A phenylalanine in a surface loop marks this site on the NlpC/P60 domain-containing protein from Haematobacter. Around it lie small loop residues, a tyrosine and a helix bearing polar and charged side chains. The binder is a nanobody, numbered sequentially rather than by an antibody scheme. Every structure and binding effect described here is computed, and none is measured.

Target sequence: MSAWWADYIGVEYGEEPGKFTCWSLVRQVYADQLGIDLPVYGEIEASDLLRVARAMDAGQASDGWIEVMEPREYDVILMRAPRGNGRVVHVGVVAGGGCLHVEQSTATCLVPLQHFSVAGRIKGFRRKSDEQTGNG

Starting nanobody: EVQLVESGGGLVQPGGSLRLSCTASGMRLVIFEMGWYRQAPGNQRELAATINDYGKTNYADSVKGRFTISRDKNTVYLQMNSLKPEDTAVYYCHLVVWRAGRGLVDYWGQGTQVTVSS

Modelled complex:
């Protein structure tokens, strides 16, 4: 019984086929594990997180994201620069109680939520509403 | 069972236009690149145009300005304008996709003939 995230570990960062950006990793997980097709939210640069963050703003996008305080499996983790205006610059997905994510300097990995490399960066968690898909 | 279903080939006069389509079925596509390669008699298969899941396109120099690739979900289209005899070839749909447990995998269509002749 392999953990569901095992197949993603070690995939390199990139926009090429066979590599992940931080958002494309989340999209792949949602498609594989939940049967949900998440949009790219941007057409030109896979690393442009402004549109992703805007889609997940509390109270509004038609895409069914809700802010949650207690992370659960598959929740999206929004991360900000350690200093600055709170702009979202990175994302991950909750897996096994940790952060599954990929950055340019590392391949896809799973890190505890309390680990110093992510804990101070976490801006919040977002959960996709069950009624967003399939109920038409 | 990923399948690539191509259509739109045929015979056309120089200066004419054709629109090819290719639909990928049998899996959800998330991280992928689709496009068209072509092979004229006696030549190696060569890139014509590609588009990825973010909409980023790439064209061979020989077709720039005349061919436009676009995508709607799992279907890609190649609009071919100002066709020349040297565009005569079999056009193959190509899909490159990441699959859990298998890594990067590619698939080819059976090809569709485009013939440009007077």

That phenylalanine is the target's F20, and the nanobody initially reaches it with I31 from CDR1 and W98 from CDR3. Each trial is compared with the baseline, the best design so far.

## Trial 1: position 101

When G to Y at position 101 is applied, predicted binding weakens sharply. This CDR3 glycine only grazes the target's D7, and the tyrosine variant cannot be placed reliably. The loop may need glycine's flexibility or lack room for a ring.

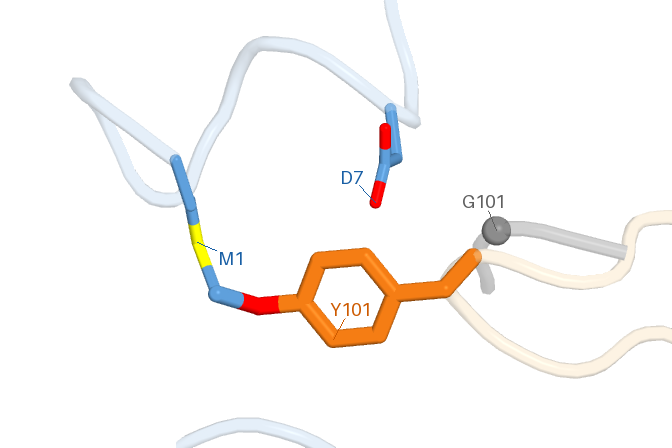
G to Y at position 101 near the target's M1 and D7, with the old side chain gray, the new one orange and target residues blue. Only one of the repeated predictions is pictured each time, with dashes for its possible hydrogen bonds; a bond that most other predictions lack is treated as absent in the text.

## Trial 2: position 30

The model estimates that V to Q at position 30 greatly diminishes binding. In CDR1, V30 rests against the target's helical R27 and Q28. Glutamine yields no dependable pose, perhaps because a longer, polar side chain fits poorly so close to the helix.

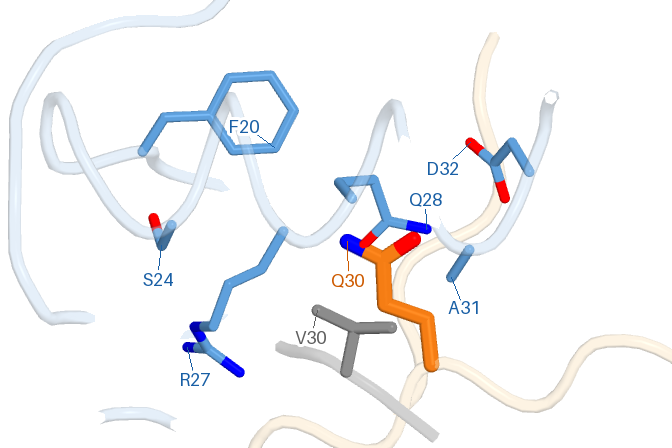
V to Q at position 30, laid onto the earlier pose near the target's S24, R27 and Q28.

## Trial 3: position 55

Once G to R at position 55 is introduced, the computed interaction stays about the same. Neither residue makes lasting target contact from this spot in CDR2, so the added charge apparently finds no partner. The baseline keeps glycine.

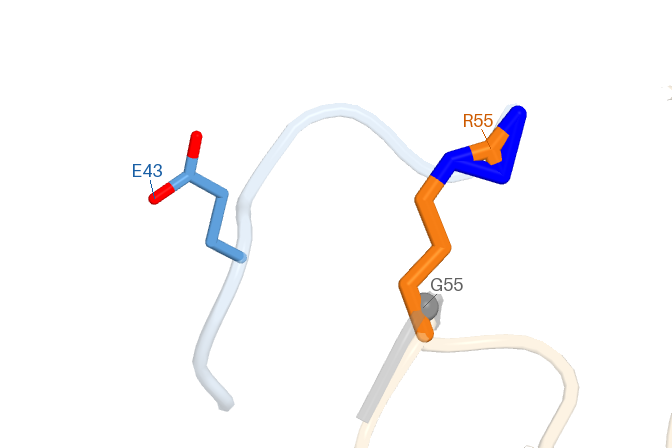
G to R at position 55, with the target's E43.

## Trial 4: position 98

With W to M at position 98 installed, the nanobody is predicted to be a far poorer binder. W98 lies against the target's Y8, V11, G18, F20 and Q28, and without it the binding mode becomes uncertain. Methionine is hydrophobic too, but probably cannot replace a broad, rigid ring.

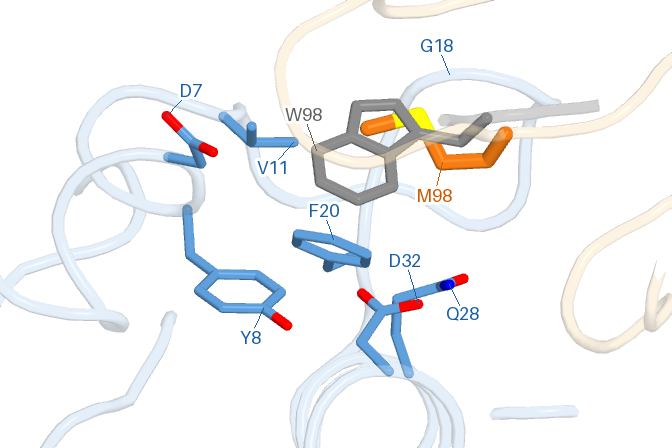
W to M at position 98, among the target's Y8, V11, G18, F20 and Q28.

## Trial 5: position 30

Changing V to G at position 30 lowers predicted affinity. Valine's packing against the target's R27 and Q28 gives way to a backbone hydrogen bond with R27. The backbones of the binder's I31 and W98 also bond to the target's Q28, and its Y54 reaches the target's E45. These gains apparently cannot repay the loss of a snug nonpolar side chain.

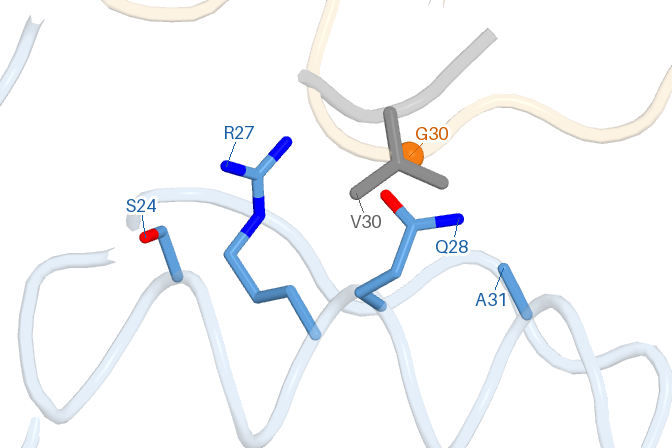
V to G at position 30, beside the target's R27 and Q28.

## Trial 6: position 55

When G to N at position 55 is applied, binding should remain essentially unchanged. Like arginine, asparagine forms no persistent contact, suggesting that this position lies outside the working interface. Glycine stays.

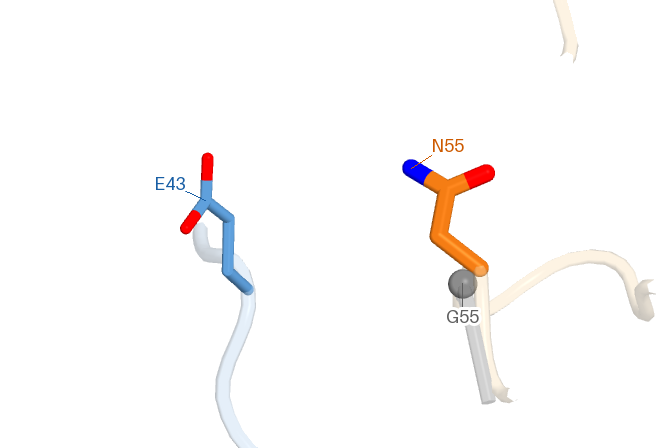
G to N at position 55, with the target's E43.

## Trial 7: position 28

The model estimates that R to Y at position 28 reduces binding severely. This CDR1 arginine lies along the target's A31, G35 and D37, hydrogen-bonding to the G35 backbone and forming a salt bridge with D37. Tyrosine leaves the pose unresolved, so lost charge and awkward shape both remain possible causes.

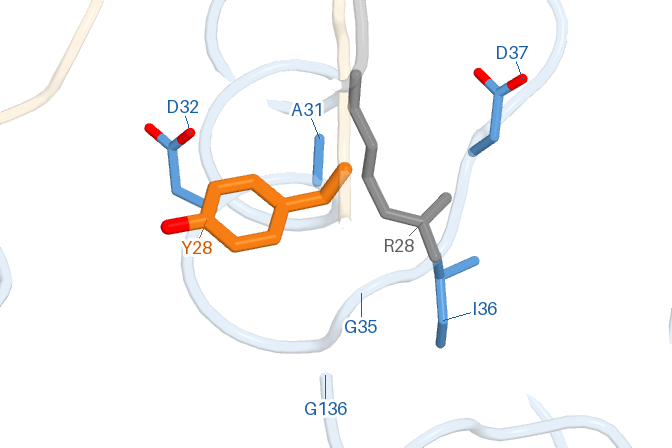
R to Y at position 28, near the target's A31, G35 and D37.

## Trial 8: positions 54, 98 and 101

Once Y to Q at position 54, W to N at position 98 and G to N at position 101 are introduced, the predicted interaction weakens drastically. No trustworthy pose remains. In CDR2, Y54 had hydrogen-bonded to the target's T21 and touched V40 and A46. Losing the binder's W98 is a plausible cause, given trial 4, but these changes cannot be separated.

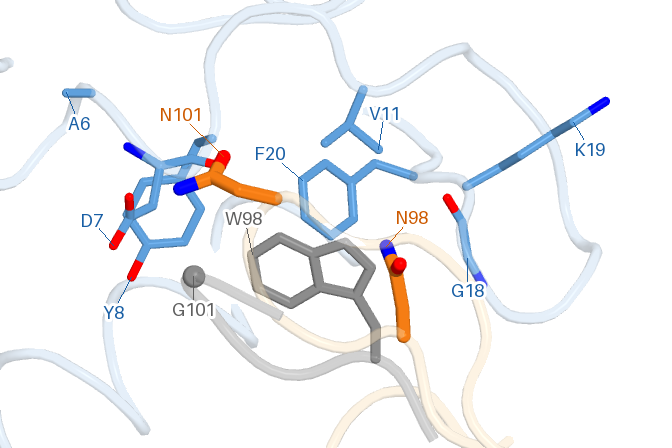
W to N at position 98 and G to N at position 101, laid onto the earlier pose near the target's D7, Y8 and F20.

## Trial 9: position 100

With A to Y at position 100 installed, the nanobody is expected to bind better. Alanine in CDR3 reaches only the target's D7, whereas tyrosine spreads across W4, D7, Y8 and D32 and hydrogen-bonds to the W4 backbone. The ring seems to cover aromatic surface that alanine left unused. This design becomes the baseline.

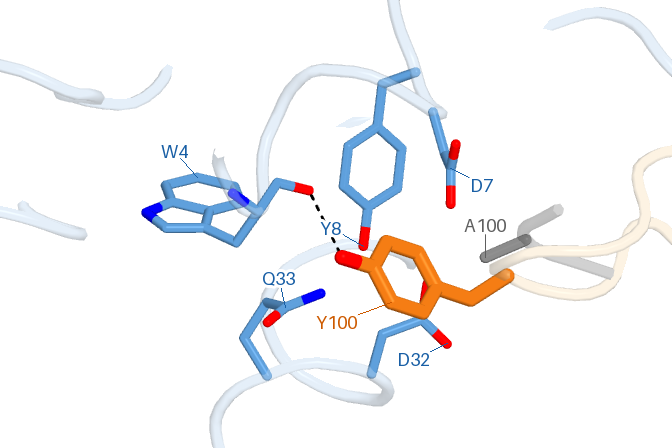
A to Y at position 100, among the target's W4, D7, Y8 and D32.

## Trial 10: position 100

Changing Y to L at position 100 leaves predicted affinity about level. Leucine keeps the target's Y8 and D32 but gives up W4 and D7, while the binder's I31 gains contact with the target's Q28. Nonpolar bulk may therefore matter more here than the hydrogen bond. The baseline retains tyrosine.

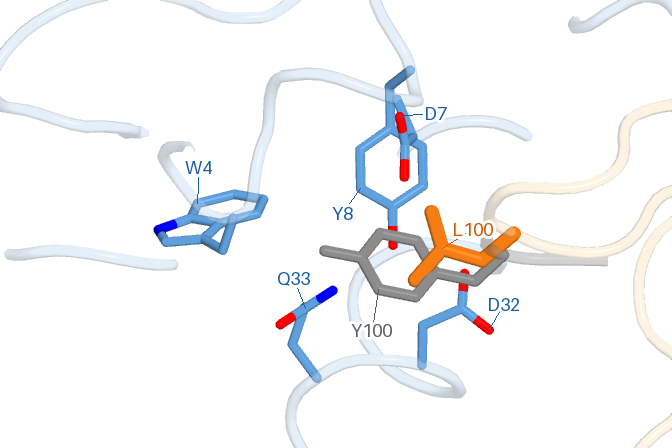
Y to L at position 100, near the target's W4, Y8 and D32.

## Trial 11: position 30

When V to R at position 30 is applied, binding should weaken markedly. Valine's fit against the target's R27 and Q28 is replaced by no credible pose. Arginine is probably too long, and its charge may be repelled by R27.

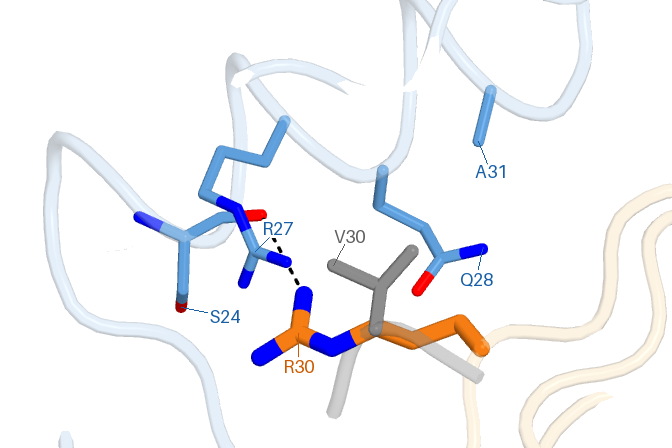
V to R at position 30, beside the target's R27 and Q28.

## Trial 12: position 54

The model estimates that Y to R at position 54 boosts binding. In the current baseline, tyrosine touches only the target's V40. Arginine lies along V40, E43 and I44, hydrogen-bonds to the backbones of G42, E43 and I44, and forms a salt bridge with D48. A long, positive hydrogen-bond donor plausibly suits this acidic stretch. Elsewhere, the binder's I31 gains the target's Q28, and its Y100 loses packing against the target's W4. R54 joins the baseline.

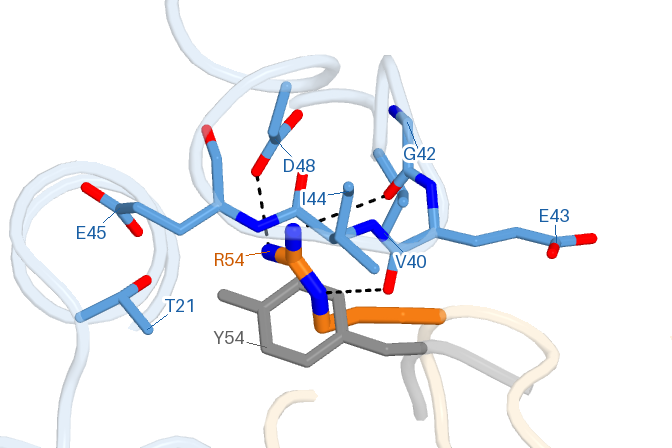
Y to R at position 54, near the target's V40, G42, E43, I44 and D48.

## Trial 13: positions 28, 32 and 33

Once R to I at position 28, F to W at position 32 and E to I at position 33 are introduced, the computed interaction strengthens. I28 still covers the target's A31, G35 and D37, without the salt bridge. W32 brushes the target's P17, where phenylalanine had no stable contact, and I33 takes over glutamate's contact with that proline.

Nearby, the binder's V30 gains the target's S24 and loses a backbone hydrogen bond to R27, while I31 shifts from the target's F20 and Q28 toward E15 and E16. Removing a negative charge near those glutamates may help, but no single change can be credited. All three enter the baseline.

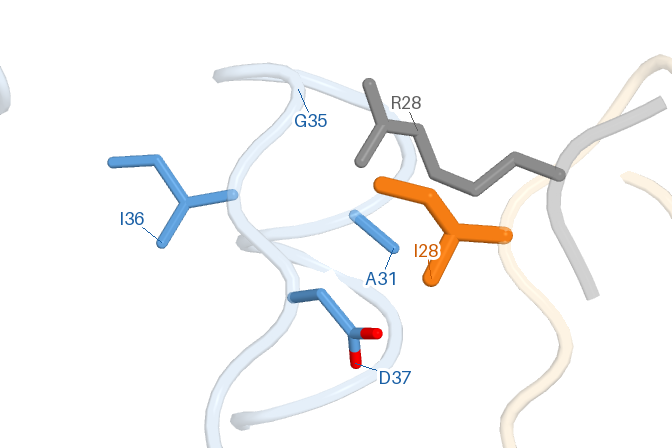
R to I at position 28, near the target's A31, G35 and D37.

## Trial 14: position 30

With V to Q at position 30 installed in this newer baseline, the nanobody is predicted to bind far less well. Glutamine hydrogen-bonds to the target's R27 and D37 and touches A31, but abandons S24 and Q28. The binder's I31 trades the target's E15 for F20. As with glycine, new hydrogen bonds do not seem to compensate for valine's fit.

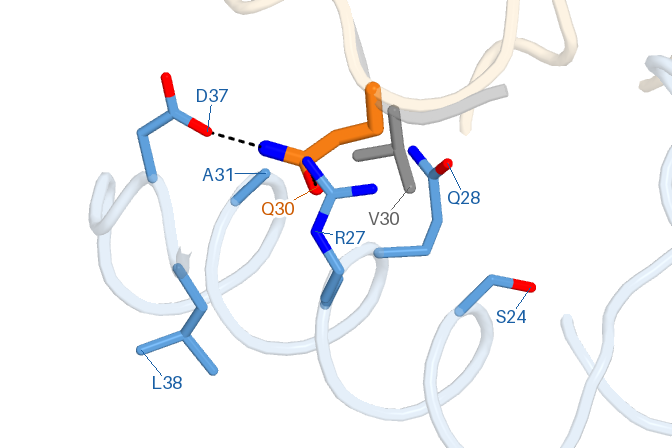
V to Q at position 30, near the target's S24, R27, Q28 and D37.

## Trial 15: position 30

Changing V to W at position 30 cuts predicted affinity steeply. The model cannot settle on a pose, and the space valine occupies against the target's S24, R27 and Q28 is probably too small for tryptophan. Hydrophobicity alone appears insufficient.

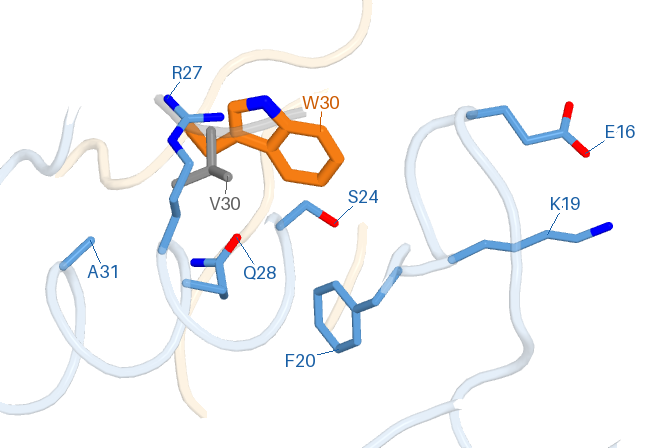
V to W at position 30, laid onto the earlier pose near the target's S24, R27 and Q28.

## Trial 16: position 98

When W to Y at position 98 is applied, binding should weaken greatly. Tyrosine keeps the target's F20 and Q28 but loses D7, Y8, V11 and G18. The binder's V30, I31 and Y100 also lose packing, although I31 regains the target's F20 and R54 recovers its salt bridge with the target's D48. Even another aromatic seems too small to span this patch.

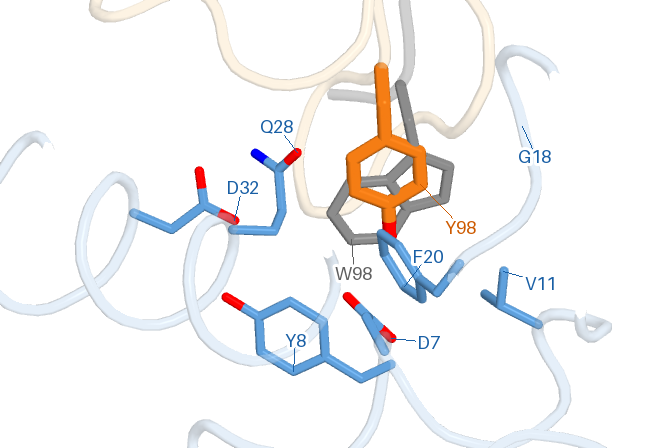
W to Y at position 98, among the target's Y8, V11, G18, F20 and Q28.

## Trial 17: positions 28, 100 and 101

The model estimates that I to S at position 28, Y to L at position 100 and G to L at position 101 together diminish binding greatly. No reliable pose emerges. Leucine at 100 was tolerated earlier, so suspicion falls on shrinking I28 or replacing G101, whose backbone hydrogen-bonds to the target's D7 in the baseline. Neither is isolated here.

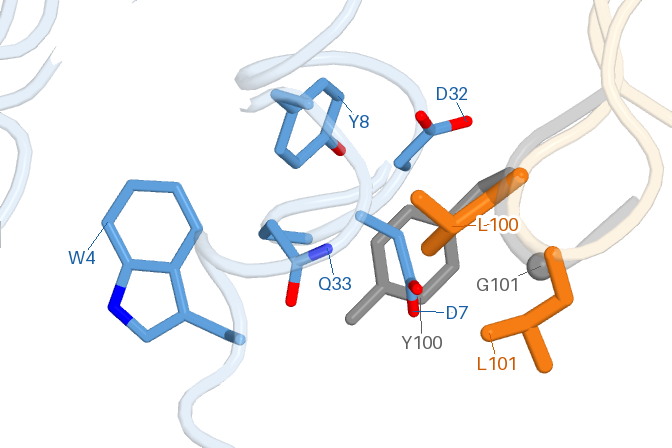
Y to L at position 100 and G to L at position 101, near the target's W4, D7, Y8 and D32.

## What the target wants

The best design comes from trial 13 and carries I28, W32, I33, R54 and Y100. It is predicted to bind far better than the starting nanobody, with a confidently modelled interface.

Final nanobody: EVQLVESGGGLVQPGGSLRLSCTASGMILVIWIMGWYRQAPGNQRELAATINDRGKTNYADSVKGRFTISRDKNTVYLQMNSLKPEDTAVYYCHLVVWRYGRGLVDYWGQGTQVTVSS

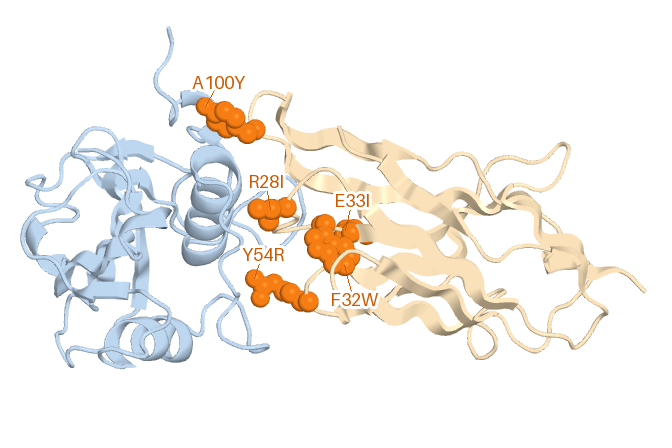
The final complex, with the target pale blue, the binder pale orange and side chains that differ from the start as orange spheres.

The predictions favor a largely nonpolar binder surface built around W98, spanning the target's Y8, V11 and F20, and compact V30 against its helix. Position 100 favors a sizeable side chain, tyrosine or leucine, by the target's Y8 and D32, while position 101 is best left as glycine.

Isoleucine is compatible with position 28, so a salt bridge there appears dispensable. The binder's I31, I33, V96 and L104 surround the target's P17, though their separate contributions are untested. Arginine is favored over tyrosine at position 54, but its contacts are not a steady part of the final interface, leaving the reason uncertain. Position 55 offers no evident gain.

The predictions argue against replacing W98, putting tyrosine at 28 or 101, or making position 30 larger, smaller or more polar, even when that adds hydrogen bonds.